# Editing a minibinder against polyhydroxyalkanoic acid synthase

The target, polyhydroxyalkanoic acid synthase or one domain of it: MQVAIPHQLGREEVRRRLKSNSHSIADAVPGGMAEVTTDWPSEDRMVMNIKAMGQDLTGHVDIADSEVVFVVELPAALGFIKPMVEGAIRQQGERLVAPPREDKPADES

The starting binder, 89 residues long: SIDEEVEETIRKLERSIRTLETLRERHGKRYTQEYLDSIAEAIVMQRILVKALIKEGLTDFEKQRRVNNARKALAAVNKFIEKLEKKLQ

The predicted pose of the binder on its target:
């Protein structure tokens, strides 16, 4: 399955955020107790292996100029959790490409 | 309390597992192999979630995270059970 998330950051910034936040991907995996490993076969592709729920899942992230594409390969037998996984990926991907959070006390900006 | 939520979540997971086992035992011939494989995976997934919830030494934060994840999984499995039951109609 694929989830494409638009961004305005440029490839370099997205790449930097993915590298610094790759450890947080386990928090997005439903079912808890997820282990995620990542590697970068190229500057614009991160591959990942996800060990969760007794399964080895694979996926990758492709970085483009204006979007980030998350690809996760789910076995057909896990199709019933596809909407939950898609929602989790979208939530985490949107957090990834959000503008830097400058959450100061609400003082007019 | 978080301990009460853990216990309730375990009971819901176990009830869901029994429902899936019953559907498979009584009506398995009416389902495709894809649905049968999905029933098996839903059972395994929920058994893993139960074991994660009964683990000793969890902090309250860890308990809450596991409860939240299990509740999301239960919602997905409940929709799948509704689909399984509808196919018997």
């Amino acid at each position: 399955m694929q989830v494409a998330i638009p961004h305005q950051l440029g490839r370099e910034e997205v790449r930097r955020r993915l590298k610094s936040n790759s450890h947080s991907i386990a928090d997005a995996v439903p079912g808890g107790m997820a282990e995620v490993t990542t590697d970068w076969p190229s500057e614009d592709r991160m591959v990942m292996n996800i060990k969760a729920m007794g399964q080895d899942l694979t996926g990758h992230v492709d970085i483009a100029d204006s979007e980030v594409v998350f690809v996760v390969e789910l076995p057909a037998a896990l199709g019933f959790i596809k909407p939950m996984v898609e929602g989790a990926i979208r939530q985490q991907g949107e957090r990834l490409v959000a503008p830097p959070r400058e959450d100061k006390p609400a003082d007019e900006s | 309390s978080i301990d009460e939520e853990v216990e309730e979540t375990i009971r819901k997971l176990e009830r869901s597992i029994r429902t899936l086992e019953t559907l498979r035992e009584r009506h398995g011939k009416r389902y495709t192999q894809e649905y049968l494989d999905s029933i098996a995976e839903a059972i395994v997934m929920q058994r893993i979630l139960v074991k994660a919830l009964i683990k000793e030494g969890l902090t309250d934060f860890e308990k809450q995270r596991r409860v939240n994840n299990a509740r999301k999984a239960l919602a997905a499995v409940n929709k799948f059970i509704e689909k399984l039951e509808k196919k018997l109609q």

The site is largely hydrophobic, with target F80, I81 and M84 on a helix and M33, M53, A77 and L78 in loops. The binder faces it with helices 2 and 3. All structures and binding effects here are computed, and none is measured in a laboratory.

Each round edits the reference, meaning the best design so far, beginning with the starting binder.

## Round 1: M45→Y + R66→W

Is it true that M45→Y + R66→W would leave binding unaffected?

Prediction: No, binding would drop.

In the reference, binder M45 nestles against target M53, F80 and I81, while binder R66 meets target M33. The variant cannot be placed reliably. Rigid rings may fit poorly where flexible chains sit, but neither edit is tested alone.

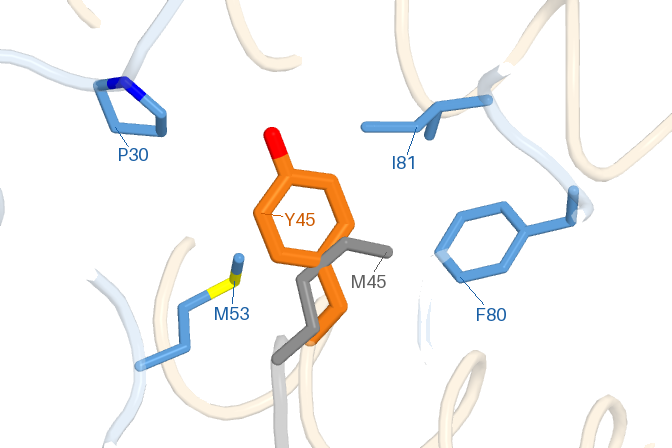
M45→Y near target P30, M53, F80 and I81, with the old side chain gray, the new one orange and target residues blue. Throughout, dashed lines are the polar contacts of just the one model drawn; only those that persist from model to model count as bonds in the text.

## Round 2: S38→K

Would the S38→K variant outcompete the reference?

Prediction: No, plausibly it would lose.

Binder S38, on helix 2, hydrogen-bonds to the backbone of target A77. With lysine, the pose becomes uncertain, perhaps because so long a chain cannot reproduce that close bond.

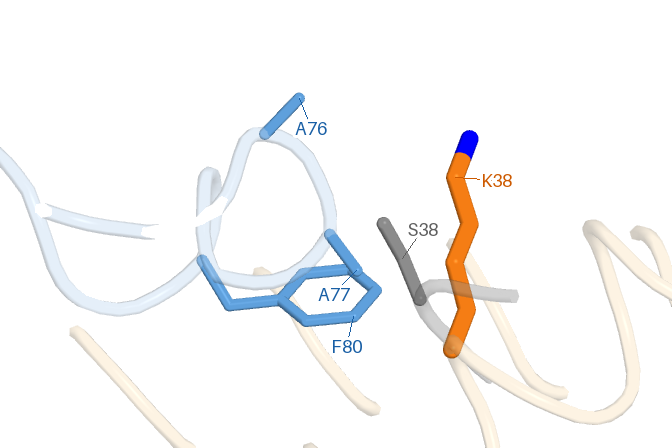
S38→K beside target A76, A77 and F80.

## Round 3: A42→W

Up, down, or flat: binding after A42→W?

Prediction: Down.

Binder A42, on helix 2, lies against target F80. Tryptophan probably overfills this space, and no dependable complex emerges.

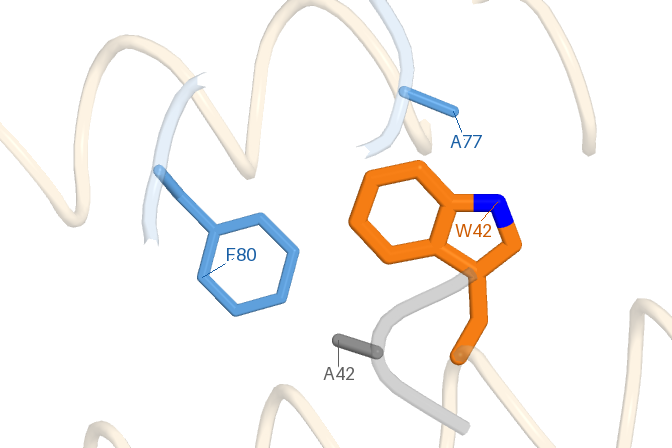
A42→W with target A77 and F80.

## Round 4: A52→E

What does A52→E mean for target engagement?

Prediction: Probably weaker engagement.

Binder A52, on helix 2, has no consistent target partner, so lost contacts do not explain the variant's uncertain placement. A charge may be unwelcome beside this hydrophobic surface.

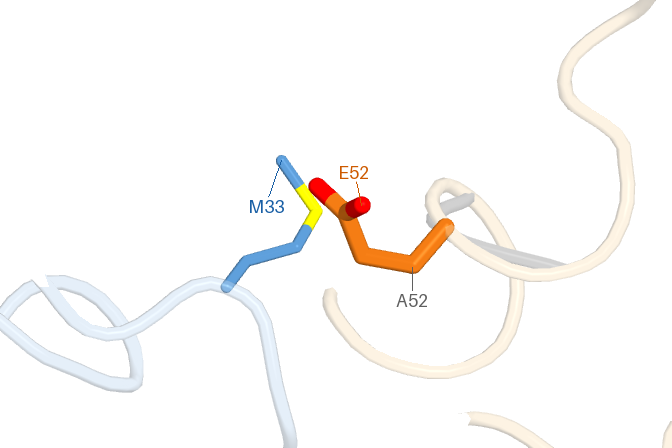
A52→E overlaid on the reference pose, near target M33.

## Round 5: D37→V + R65→V

Does the binder bind better with D37→V + R65→V?

Prediction: No, worse.

Binder D37 only grazes target A77, whereas binder R65, on helix 3, forms a salt bridge with target D27. The variant has no trustworthy pose. Valine cannot keep the bridge, though either edit could be responsible.

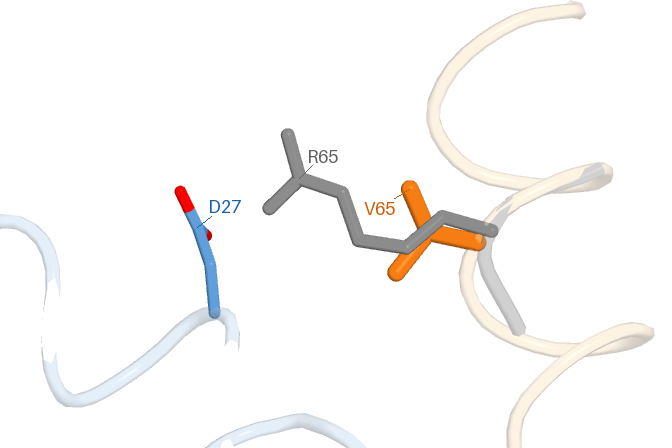
R65→V overlaid on the reference pose, near target D27.

## Round 6: E41→D + R65→E

Does E41→D + R65→E leave binding unchanged?

Prediction: No, binding goes down.

Binder E41 rests against target A77 and L78, which the shorter aspartate may struggle to reach. R65→E also reverses the charge facing target D27. The variant's placement is unresolved, and the two effects cannot be separated.

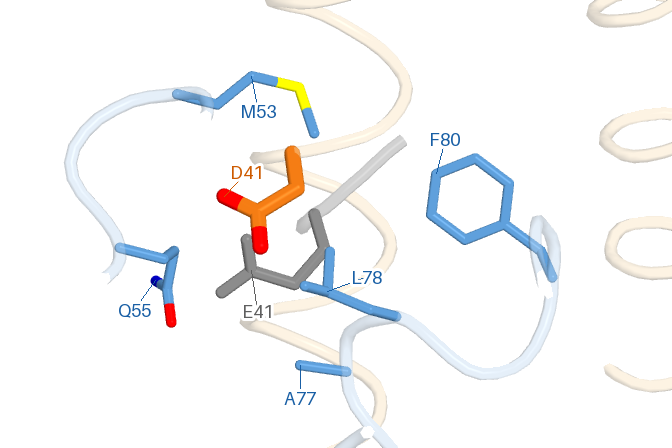
E41→D among target M53, Q55, A77, L78 and F80.

## Round 7: A73→L + F80→L

Is it true that binding would be unaffected by A73→L + F80→L in the binder?

Prediction: No, binding would rise sharply.

Both edits lie on helix 3. Binder A73 hardly reaches target M84, but leucine presses against it, plausibly filling a hydrophobic gap. Binder L80 keeps its predecessor's contact with target F80.

Elsewhere, binder E34 now meets target A76, and target F80 trades contact with binder M45 for binder A76. The edits share the credit, and both enter the reference.

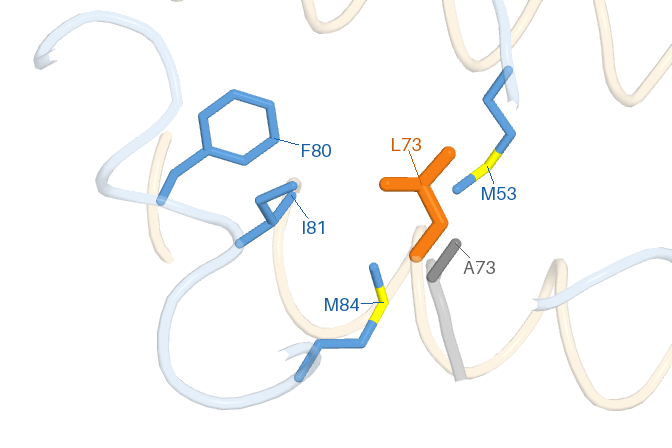
A73→L with target M53, F80, I81 and M84.

## Round 8: Y31→F + A76→G

Would a binder with Y31→F + A76→G outcompete the reference?

Prediction: No, it would likely lose.

Binder position 31, in a loop, makes no lasting target contact with either ring. Binder A76 touches target F80 and I81, whereas glycine merely brushes the former. Losing the methyl group may loosen both the packing and helix 3, even though binder E41, M45 and L73 gain contact with target F80. The loop edit could also contribute.

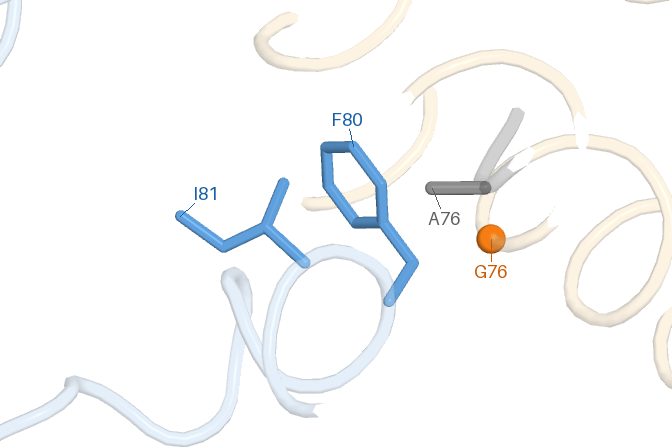
A76→G beside target F80 and I81.

## Round 9: M45→G + L73→I

Up, down, or flat: binding after M45→G + L73→I?

Prediction: Down, by a lot.

Binder M45 covers target M53 and I81, and binder L73 covers target M84. The variant finds no convincing placement. Glycine probably leaves a cavity, and isoleucine's branching near the backbone may add a poor fit.

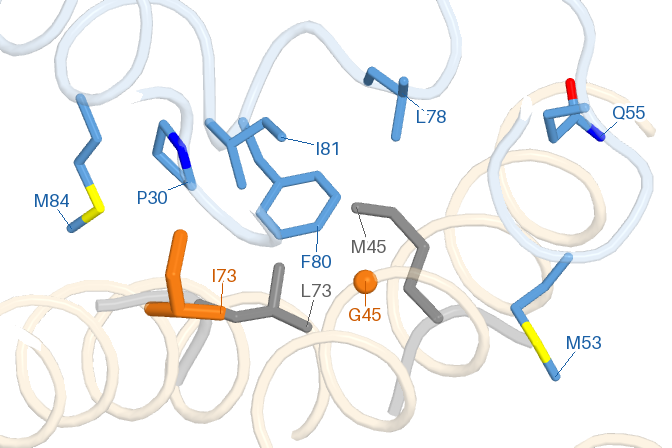
M45→G + L73→I among target M53, F80, I81 and M84.

## Round 10: A40→K + V44→K

How does A40→K + V44→K affect target engagement?

Prediction: Probably stronger engagement.

Neither original helix 2 residue holds a target contact. Binder K44 now reaches target G54, lying against it and hydrogen-bonding to its backbone, while binder K40 remains without a target partner. This suggests that K44 matters more, although it is not tested alone. Both edits are carried forward.

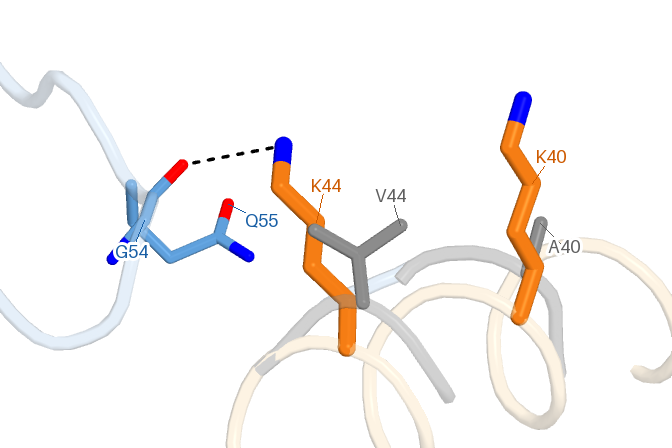
A40→K + V44→K with target G54 and Q55.

## Round 11: E34→K + I48→F

Does the binder bind better with E34→K + I48→F?

Prediction: No, about the same.

On helix 2, lysine largely gives up the contact between binder E34 and target A76. Binder F48 keeps isoleucine's contact with target M53 and adds target G54. The changes may cancel, or both may matter little. The reference stays.

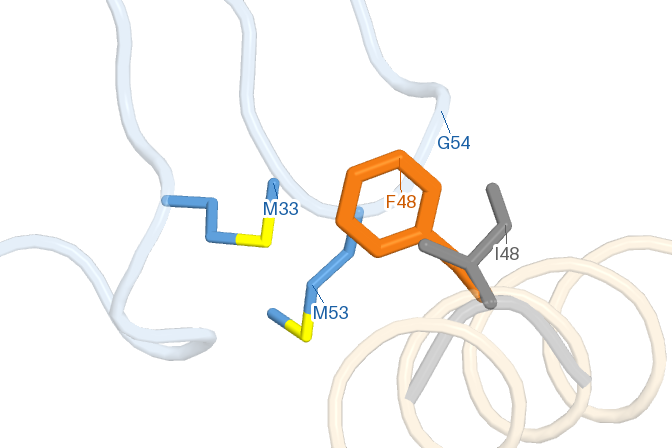
I48→F near target M33, M53 and G54.

## Round 12: R65→E

Does R65→E leave binding unchanged?

Prediction: Yes, essentially unchanged.

In this reference, binder R65 leans on target P30 without its earlier salt bridge, and glutamate just skims that proline. The positive charge seems dispensable here. That casts suspicion on E41→D in round 6, although the surrounding design differs.

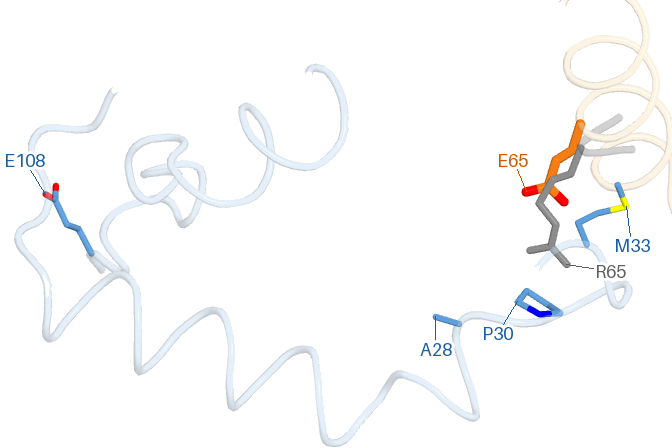
R65→E with target A28, P30, M33 and E108.

## Round 13: N69→F

Is it true that N69→F would leave binding unaffected?

Prediction: No, binding would rise.

Binder N69, on helix 3, makes only glancing contact with target G32 and M33. Phenylalanine settles among target V29, P30, M53 and M84, a nonpolar cluster that plausibly suits a ring better than an amide.

Nearby, binder R65 gains hydrogen bonds to the backbone of target D27 and V29, and binder R66 meets target P30. Binder K44 loses its packing against target G54. The edit joins the reference.

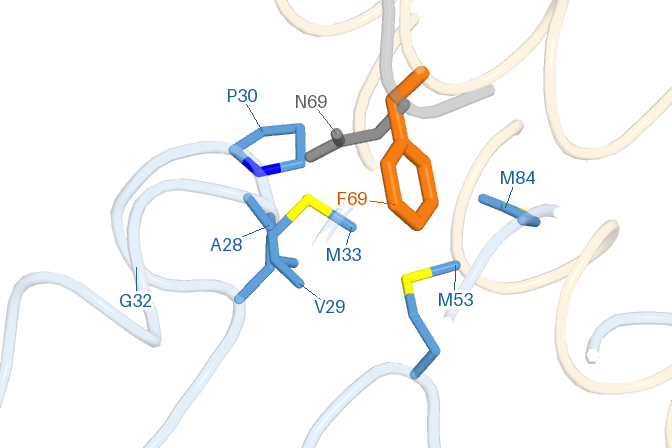
N69→F among target V29, P30, G32, M33, M53 and M84.

## Round 14: M45→Q + I48→K

Would the M45→Q + I48→K variant outcompete the reference?

Prediction: No, plausibly it would lose by a wide margin.

Both binder positions still touch target M53, and Q45 even hydrogen-bonds to its backbone. However, methionine's contact with target I81 disappears, and binder S38 parts from target F80. The new bond probably cannot repay the cost of putting polar groups against a hydrophobic patch.

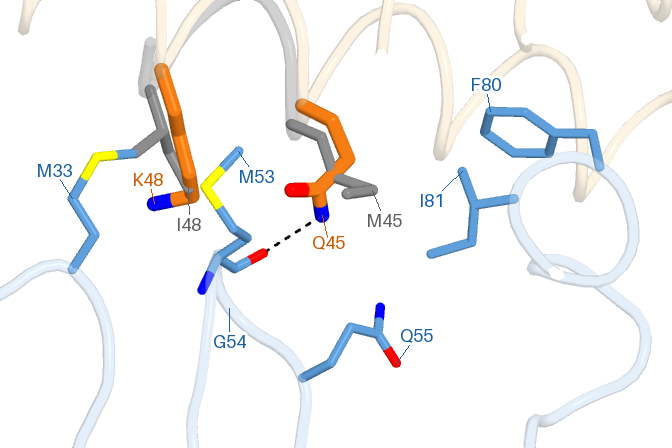
M45→Q + I48→K near target M33, M53, F80 and I81.

## Round 15: F69→D + K72→R

Up, down, or flat: binding after F69→D + K72→R?

Prediction: Down.

Binder D69 retains target P30 and hydrogen-bonds to the backbone of target G31, but lets go of target V29, M53 and M84. Binder position 72 touches target M84 either way, so the missing ring is the likelier cause. Binder R66 also leaves target P30, and new packing by binder K44 and M45 apparently fails to compensate.

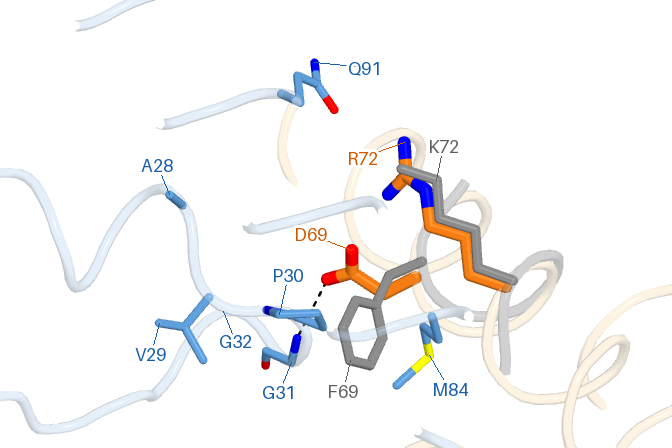
F69→D + K72→R with target V29, P30, G31, M84 and Q91.

## Round 16: S38→V + R65→F

What follows from S38→V + R65→F for target engagement?

Prediction: Probably much weaker engagement.

Binder V38 touches target A77 and F80 but lacks serine's hydrogen bond. Binder F65 rests on target V29 and P30, giving up arginine's bonds to the target backbone. Binder E34 also loses target A76. Nonpolar contact seems a poor substitute for hydrogen bonding at one or both edited positions.

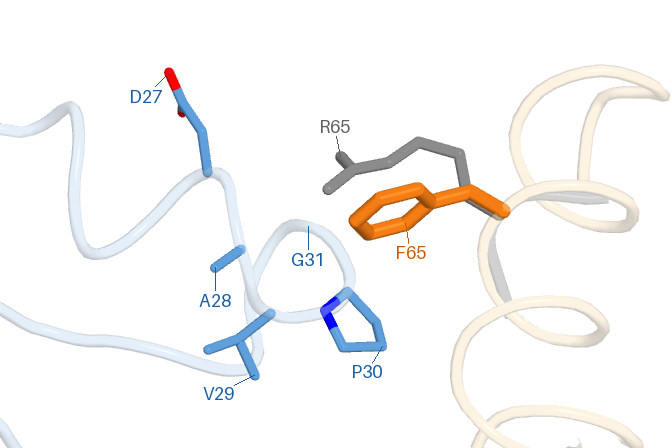
R65→F beside target D27, A28, V29, P30 and G31.

## Round 17: M45→V + L49→K

Does the binder bind better with M45→V + L49→K?

Prediction: No, far worse.

Binder M45 spans target M53 and I81, while binder L49 lightly touches target M33 and M53. The variant yields no reliable complex. Valine may be too short for that span, and lysine may bring charge too near the target's methionines.

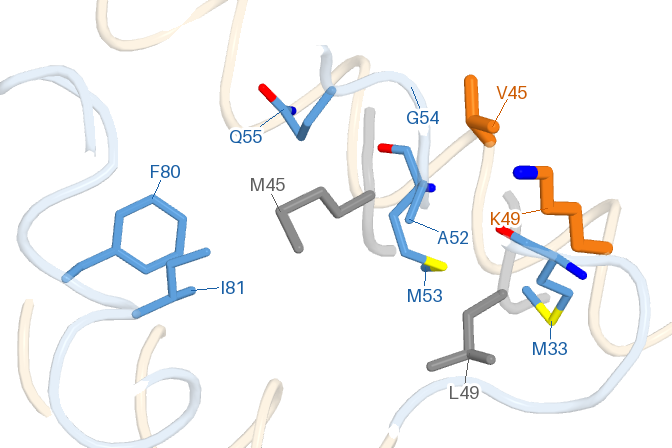
M45→V + L49→K overlaid on the reference pose, near target M33, M53, F80 and I81.

## What the predictions favor

The best design overall: SIDEEVEETIRKLERSIRTLETLRERHGKRYTQEYLDSIKEAIKMQRILVKALIKEGLTDFEKQRRVNFARKLLAAVNKLIEKLEKKLQ

It carries A40→K + V44→K + N69→F + A73→L + F80→L, has a confidently modelled interface, and is predicted to bind far better than the start.

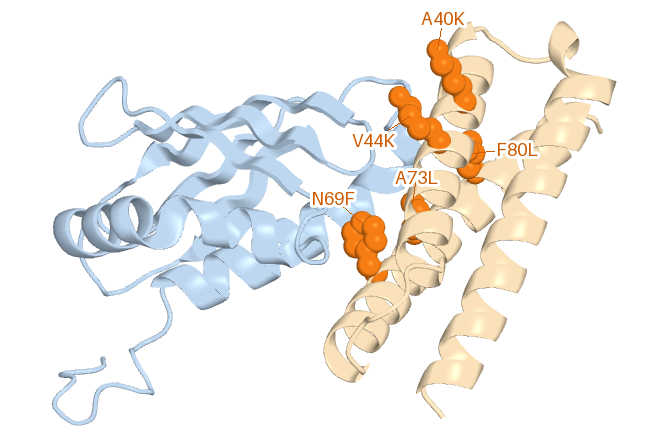
The final complex, with the target pale blue, the binder pale orange and side chains that differ from the start as orange spheres.

The predictions favor a closely fitted hydrophobic center. Binder F69, the one gain traced to a single edit, links target V29, P30, M53 and M84. Binder L73 adds to the cover on target M84, binder V77 and L80 meet target F80, and binder M45 and I48 meet target M53. Methionine looks worth keeping at 45: every replacement is predicted to bind worse, though each comes with a second edit. Alanine appears to suit binder positions 42 and 76, close against target F80.

Around that center, the predictions favor polar side chains that reach the target's backbone: binder S38 to target A77, binder K44 to target G54, and binder R65 to target D27 and V29. The case for arginine is less certain, since glutamate does about as well before F69 arrives.

The predictions argue against bulk at binder position 42, lysine at 38 and glutamate at 52. Paired edits also caution against glycine at 45 or 76, and against polar or charged replacements at 45, 48, 49 and 69, even when they add a hydrogen bond.